Substitutions in a minibinder against a Ruminobacter DNA-binding domain protein

A helical tyrosine, flanked by isoleucines and a cysteine, marked the binding site on the target, the nuclease-associated modular DNA-binding 1 domain-containing protein from Ruminobacter. All structures and binding outcomes described here were computed, and none was measured.

Target sequence, possibly one domain of the protein: MTGKKTSITVRGKTFESVSEMCRHYGIGRSRWNNVIRKTGNAEKALELCLSYESDSMKKVSINGMTFNSIIEASAYFGLNPTSVYTKICRHKISAEDAISSLIRNGKAGSEHEDSE

Starting minibinder, 76 residues: SDWERVMRELALQLLRQGNISRREARYAMRLYRRGVRRGRSVAEIFRAIANVLRRRGFREAYRLFLSLARELERDQ

A model of the two together, with the target as the first chain:
Amino acid sequence: MTGKKTSITVRGKTFESVSEMCRHYGIGRSRWNNVIRKTGNAEKALELCLSYESDSMKKVSINGMTFNSIIEASAYFGLNPTSVYTKICRHKISAEDAISSLIRNGKAGSEHEDSE
Amino acid sequence: SDWERVMRELALQLLRQGNISRREARYAMRLYRRGVRRGRSVAEIFRAIANVLRRRGFREAYRLFLSLARELERDQ
């Protein structure tokens, strides 16, 4: 009995092939093959492949905690990453300073003021 | 510089959300690095990236880069 299906579903999206999914997420096929073999789980494999790219980035240190990325730190503190990027751009400050400022101001999901 | 980290994080976020492809992420990074070499401001570079993304139909990514460019240009 031969299996002819190659479709894969990850993060709620269905792809016709593993190659199509890898192209969509910008993952090398051989790296995917290695990670999926080790994990046996497509969701975990995708997370690890994307986390590897994140691991090459400068870490973020906030309140004595270290995060692998701005996105990860933002999620931990309940911040929208777009708000962090906006504050970095508006005030031309570091990601660490932007996140610290948003935490101090209680911006995590707070109602916005009308003034800019 | 911290701007290269910000640019990489933006590209990674958009890629993980499915709002651009790896090809578009690499192209945006090339535009960023070229702009830095030519002495362009981050705002100018973000606008250039936004224009490419608009033409290629990546509307959410376009709006993000345009919004950030506008913030960089505020009161400066």
């Amino acid at each position: 009995m031969t299996g002819k299906k190659t479709s894969i579903t990850v993060r709620g999206k269905t792809f016709e092939s593993v190659s199509e999914m890898c192209r969509h997420y910008g993952i090398g096929r051989s790296r995917w093959n290695n990670v999926i073999r080790k994990t046996g789980n497509a969701e975990k494999a995708l997370e690890l492949c994307l986390s590897y790219e994140s691991d090459s980035m400068k870490k973020v240190s906030i309140n004595g905690m270290t995060f692998n990325s701005i996105i990860e730190a933002s999620a931990y503190f309940g911040l929208n990453p777009t708000s962090v990027y906006t504050k970095i751009c508006r005030h031309k400050i570091s990601a660490e300073d932007a996140i610290s400022s948003l935490i101090r101001n209680g911006k995590a999901g707070s109602e916005h003021e009308d003034s800019e | 510089s911290d701007w290269e980290r910000v640019m990489r994080e933006l590209a990674l976020q958009l890629l993980r959300q499915g709002n651009i492809s790896r090809r578009e992420a690499r192209y945006a990074m090339r535009l960023y690095r070229r702009g830095v070499r030519r002495g362009r401001s981050v705002a100018e570079i973000f606008r250039a990236i936004a224009n490419v993304l608009r033409r290629r139909g990546f509307r959410e990514a376009y709006r993000l880069f345009l919004s950030l460019a506008r913030e960089l240009e505020r009161d400066q």

In the starting model, binder helix 1 ran across this tyrosine, Y85, and reached target M57, K58 and S69 to I71. Binder helix 4 lay against target Y85, T86, C89 and R90. Each mutant was made from the best design so far and compared with it by a score of predicted binding. Substitutions always refer to the binder.

(1) L68I/E71N/D75E/Q76P altered the binder's C-terminal end. L68 had packed against target Y85 and C89, and E71 against T86 and C89, while D75 formed a salt bridge with R90 and Q76 grazed K92. The mutant was inferior by the score and was dropped. No reliable pose emerged; disturbed packing along helix 4 was plausible, but no single substitution could be blamed.

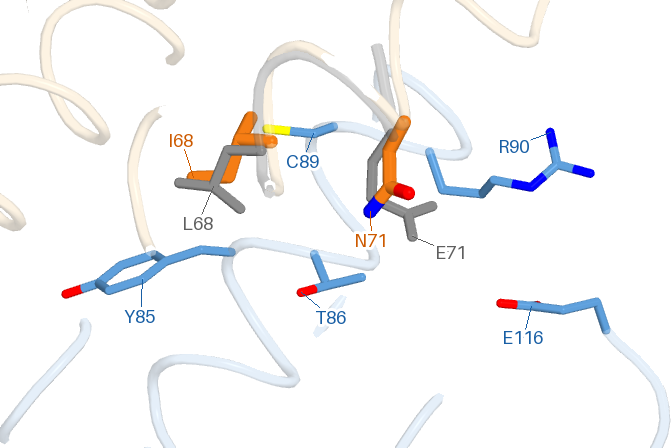
E71N and L68I overlaid on the earlier pose near target Y85, T86, C89 and R90, with old side chains gray, new ones orange and target residues blue. The close-ups each come from a single predicted structure, whose polar contacts are dashed; some don't hold up in repeat predictions, and the text doesn't count them.

(2) G18H replaced a loop glycine that had only brushed target H24. The score was essentially unchanged, and the starting design was retained. H18 found no lasting partner, the pose shifted, and the contacts of binder W3 with target C89 and binder R5 with target E96 disappeared. The contacts did not explain why these losses cost so little.

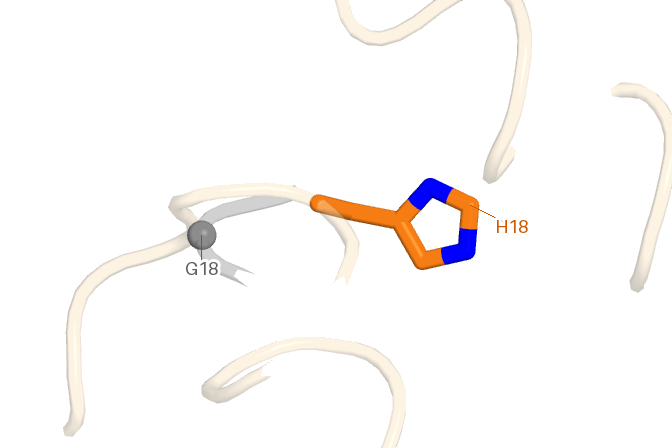
G18H, with the old binder overlaid on the new pose and no target residue near enough to draw.

(3) In E9M/L12A/Q17N/R74A, the old E9 had hydrogen-bonded to the backbone of target I70 and touched M57, S69 and Y85. Binder L12 had rested on target M57, binder R74 on target R90, and Q17 had no steady partner. By the score this mutant was inferior, and it was discarded. Its placement was uncertain. Methionine lacks the oxygens that accept backbone hydrogen bonds, which offered one possible cause.

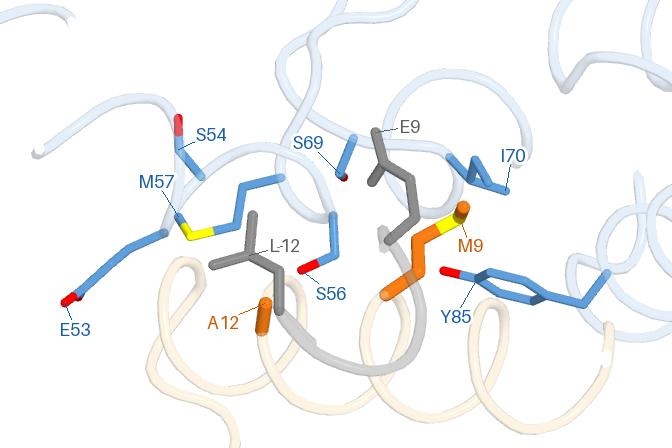
E9M and L12A near target M57, S69, I70 and Y85.

(4) L72F enlarged a helix 4 leucine that had contacted target C89 and made a backbone hydrogen bond with K92. This single substitution proved inferior by the score, so leucine stayed. The complex could not be modelled with confidence, suggesting that a rigid aromatic ring fitted poorly beside target C89.

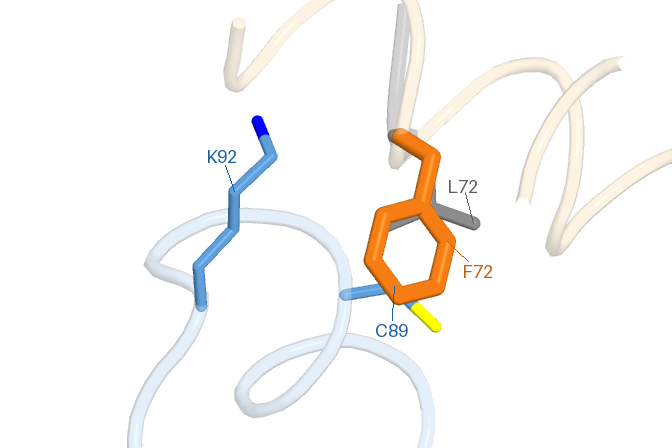
L72F overlaid on the earlier pose beside target C89 and K92.

(5) D2F/R5D/E71W changed helices 1 and 4. D2 had hydrogen-bonded to the backbone of target A95, and E71 had touched T86 and C89. R5 had lain against target K58, bonded to the K59 backbone and paired with E96. The combination was inferior by the score and was set aside. No dependable pose was found. Tryptophan may have crowded the target helix, although its effect was not isolated.

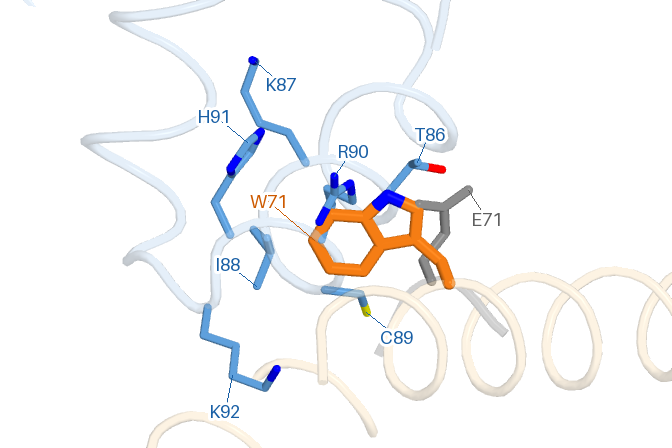
E71W overlaid on the earlier pose near target T86, C89 and R90.

(6) E71F changed only the glutamate that lay against target T86 and C89. The result was inferior by the score, and the starting design remained the best so far. The binder's position was unresolved. Together with the asparagine and tryptophan mutants, this suggested that a flexible acidic side chain suited the surface near target R90.

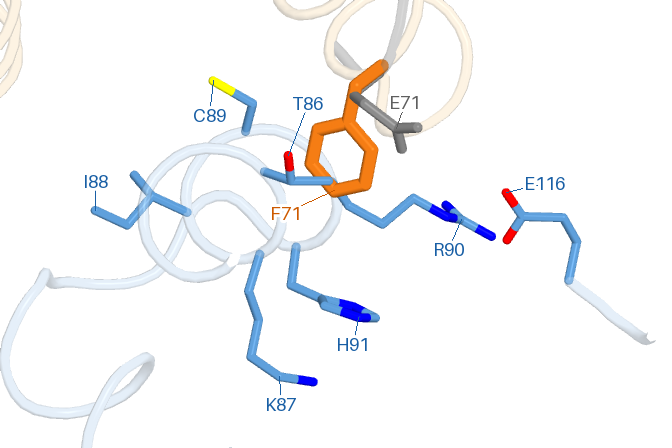
E71F overlaid on the earlier pose near target T86, C89 and R90.

(7) L12N/Q13H/Q17K altered the later turns of helix 1. L12 had touched target M57, Q13 had met I71 and hydrogen-bonded to Y85, and Q17 had no regular contact. The mutant was superior by the score, and all three substitutions were carried forward. N12 kept target M57, reached S51 and Y52, and hydrogen-bonded to the Y52 backbone. H13 lay against target I71, P81 and Y85, while K17 stayed free. Binder R8 also gained a salt bridge with target E53. An amide able to pair with exposed loop backbone may have helped, but the gain belonged to the set.

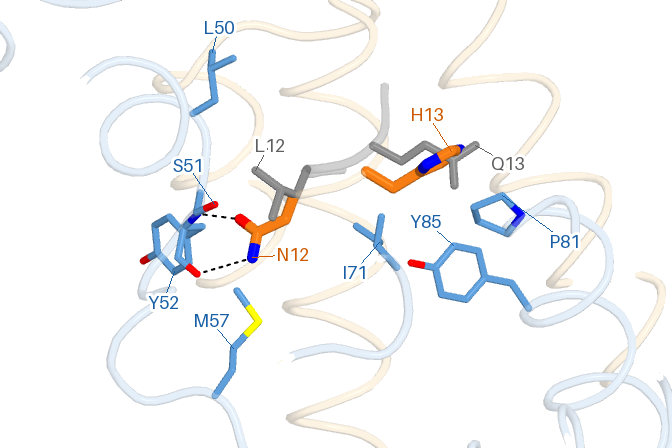
L12N and Q13H with target S51, Y52, M57, I71, P81 and Y85.

(8) E9M/S21A/R22H involved helix 1, a loop and helix 2. E9 had hydrogen-bonded to target I70 and Y85, S21 had skimmed G26, and R22 had bonded to the backbone of target C49 and S51. The score rated this mutant far inferior, and it was not kept. It yielded no trustworthy pose, possibly because two side chains that gripped the target backbone were replaced together.

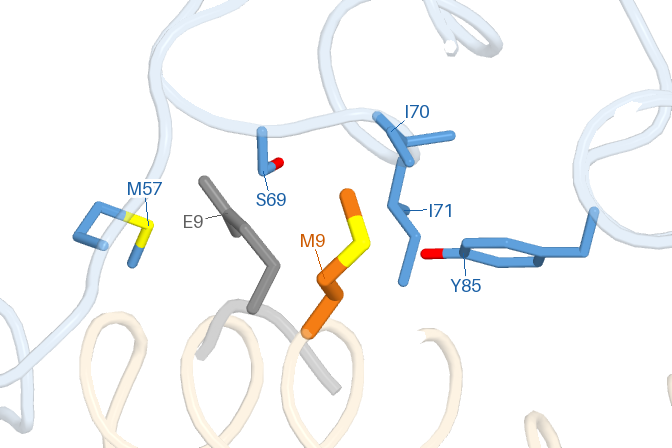
E9M beside target M57, S69, I70, I71 and Y85.

(9) D2P/E9D/L10M lay within helix 1. D2 had bonded to the backbone of target A95 near the like-charged E96, E9 had bonded to I70 and Y85, and L10 had leaned on Y85. This mutant was far superior by the score and became the best design so far. D9 hydrogen-bonded to the backbones of both target I70 and I71, as well as to Y85. P2 met target K92, and M10 stayed on Y85. The short carboxylate probably suited the backbone amides at the start of a target helix, and removing a charge near target E96 may also have helped; neither effect was isolated.

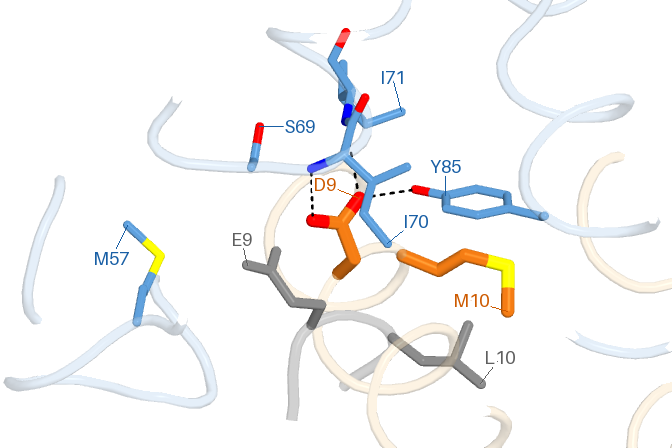
E9D and L10M with target M57, S69, I70, I71 and Y85.

(10) D9A/A25M/L72M/D75E replaced the aspartate bonded to target I70, I71 and Y85. Binder A25 had barely reached target Y52, L72 had contacted C89 and R90, and D75 had paired with R90. Far inferior by the score, the mutant was rejected. No pose could be assigned reliably. Alanine cannot make the side-chain hydrogen bonds of D9, a likely contributor among the four changes.

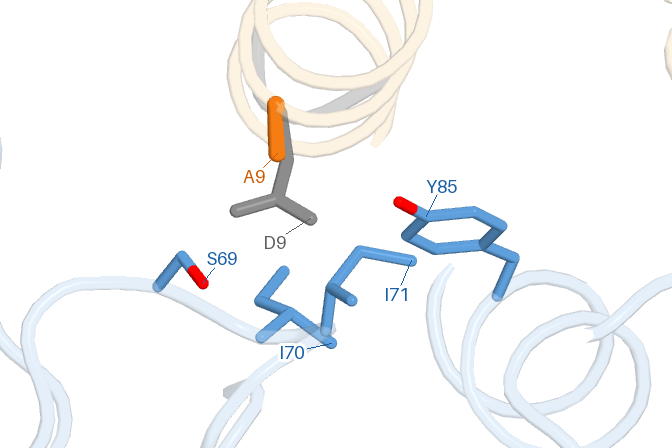
D9A overlaid on the earlier pose near target S69, I70, I71 and Y85.

(11) In L15E/R16N/R22Q, the old L15 had packed against target L50, and R16 had grazed target R11. R22 had touched target G26 and I27 and bonded to the C49 and S51 backbones. The outcome was far inferior by the score, and nothing was retained. With the pose uncertain, candidate causes were a charge placed against a hydrophobic residue and the loss of arginine's backbone bonds.

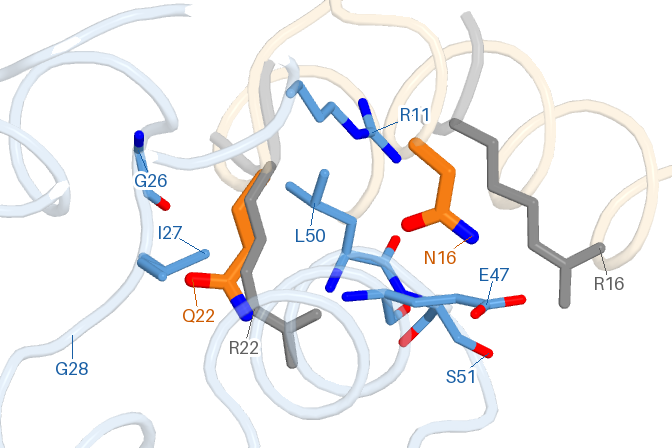
R22Q and R16N overlaid on the earlier pose near target R11, G26, I27 and S51.

(12) R8Y/L15F/L72R/D75E affected both ends of the interface. R8 had touched target Y52 and paired with E53, and L15 had met L50. L72 had lain on target C89 and R90, the latter also paired with binder D75. This set was far inferior by the score and was dropped. Modelling gave no convincing arrangement. Added aromatic bulk or an arginine beside the positive target R90 could have been responsible.

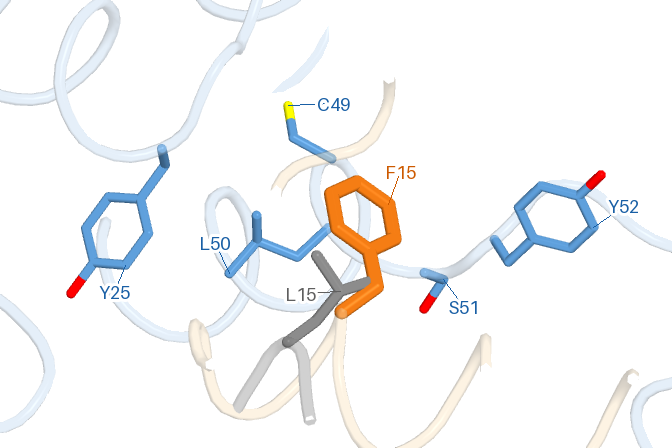
L15F near target Y25, C49, L50, S51 and Y52.

(13) W3V shrank a helix 1 tryptophan that had contacted target C89 and K92 and hydrogen-bonded to the C89 backbone. The mutant was superior by the score and was adopted. V3 preserved both packing contacts without the hydrogen bond. The large ring was apparently unnecessary, although the contacts alone did not explain the gain.

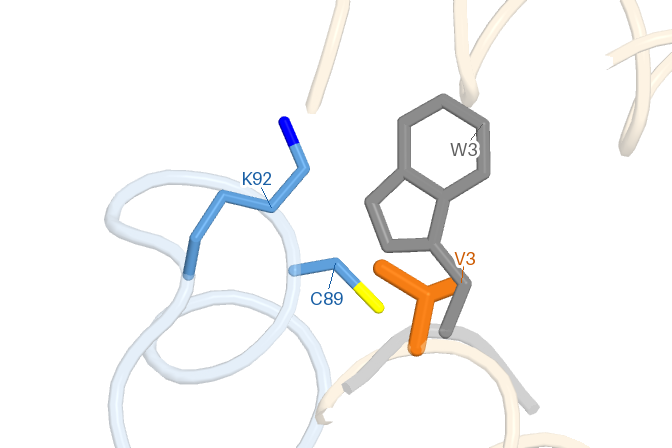
W3V beside target C89 and K92.

(14) M10V placed a short, branched side chain where methionine had rested on target Y85. The score stayed about level, and M10 was kept. V10 also touched Y85, suggesting that this position accepted hydrophobic residues of different shapes.

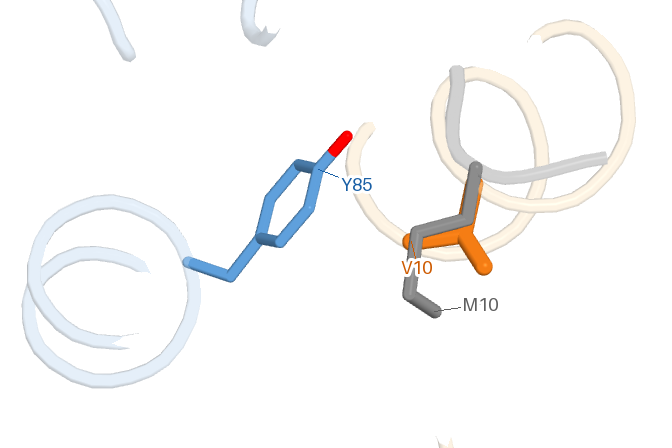
M10V beside target Y85, with the old binder overlaid on the new pose.

(15) R5D/V42F/A43G/V52H combined one change in helix 1 with three in helix 3. R5 had lain along target K58 and bonded to its backbone, V42 had touched C89, and binder A43 and V52 had no steady target contacts. By the score the mutant was superior, and all four substitutions were carried forward. D5 formed a salt bridge with target K58, F42 met K92, and G43 and H52 remained unengaged. Binder S67 gained a hydrogen bond to target T82. Replacing like charges with an ion pair plausibly helped, but R5D had also appeared in the inferior mutant 5 and was never tested alone.

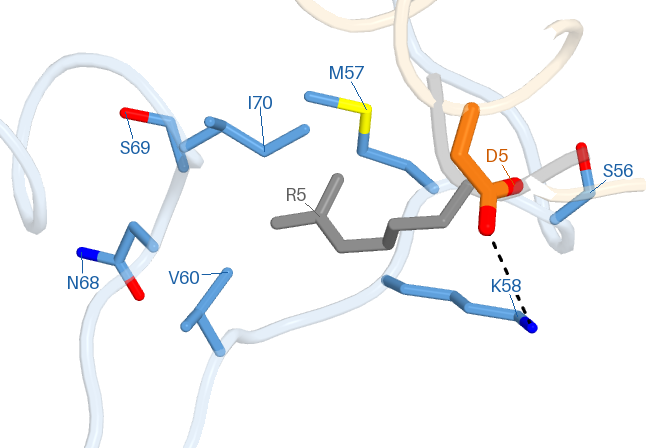
R5D near target S56, M57, K58 and V60.

(16) D9R/A25L/L64S reversed the charge of the residue bonded to target I70, I71 and Y85. Binder A25 and L64 had made only glancing contact with target Y52 and T82, respectively. The mutant was far inferior by the score and was discarded. In a shifted pose, R9 still touched target I70 but bonded to the K58 backbone instead. L25 and S64 had no steady partners, and binder N12 lost its bond to target Y52. Arginine donates hydrogen bonds, so it probably could not replace an acceptor facing backbone amides.

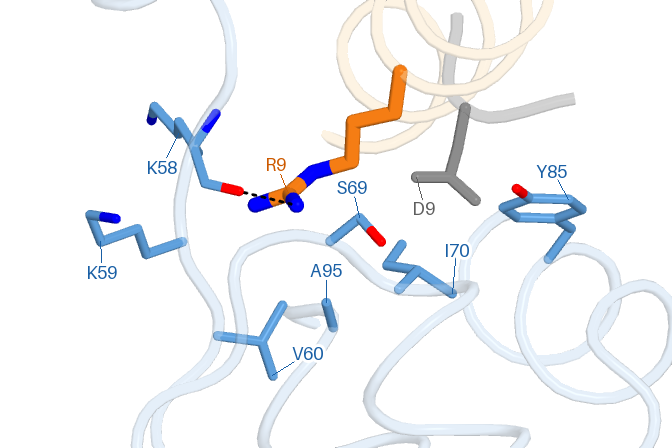
D9R with target K58, S69, I70 and Y85.

(17) V3E/D9E/N12F changed three helix 1 contacts. V3 had touched target C89, D9 had bonded to I70, I71 and Y85, and N12 had met M57 and bonded to the Y52 backbone. The score placed this mutant far inferior, and it was not adopted. E3 still touched target C89, and E9 kept the aspartate's hydrogen bonds, whereas F12 held only M57. Binder L15 also lost target Y52, and binder S67 its bond to T82. Release of the Y52 loop therefore seemed a likelier cause than the change at position 9, though neither was isolated.

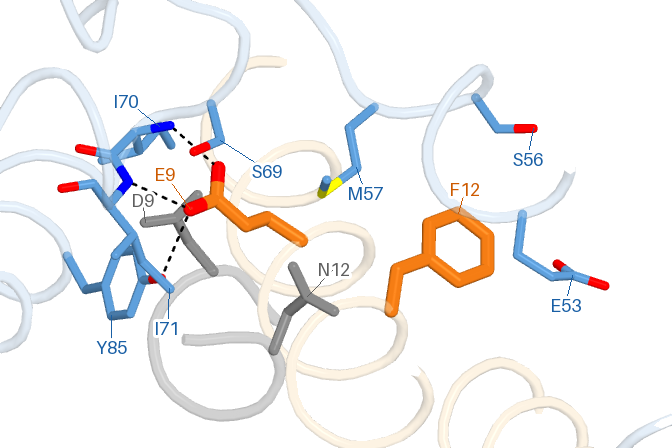
D9E and N12F with target M57, S69, I70, I71 and Y85.

The best design overall was mutant 15, which carried D2P/W3V/R5D/E9D/L10M/L12N/Q13H/Q17K/V42F/A43G/V52H. It was far superior to the start by the score, and its interface was predicted with confidence.

Final sequence: SPVEDVMRDMANHLLRKGNISRREARYAMRLYRRGVRRGRSFGEIFRAIANHLRRRGFREAYRLFLSLARELERDQ

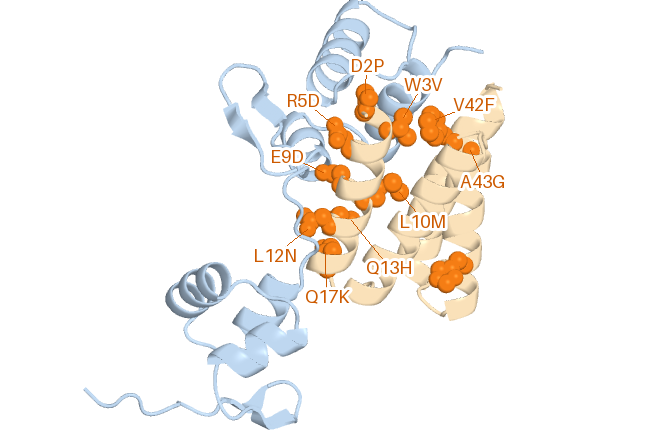
The final complex, with the target pale blue, the binder pale orange and side chains that differ from the start shown as orange spheres.

Overall, the predictions favored polar side chains on binder helix 1 that paired with exposed target backbone. Position 9 called for a carboxylate, aspartate in the best design, facing target I70, I71 and Y85, and position 12 for a small amide reaching target Y52. Around these, the favored design had aspartate at 5 opposite target K58, proline at 2 against K92 and I93, and histidine at 13 on I71. Modest hydrophobic residues at binder positions 3, 6 and 10 covered target Y85, I88 and C89, with valine preferred to tryptophan at 3. On helix 4, the predictions favored keeping L68 and L72 against the target helix and the acidic E71 and D75 near target R90.

The clearest substitutions to avoid, each tested alone, were phenylalanine at binder positions 71 and 72. On the weaker evidence of combined substitutions, the predictions also disfavored removing the carboxylate at 9, placing an aromatic ring at 12, and replacing binder L15, R22 or D75.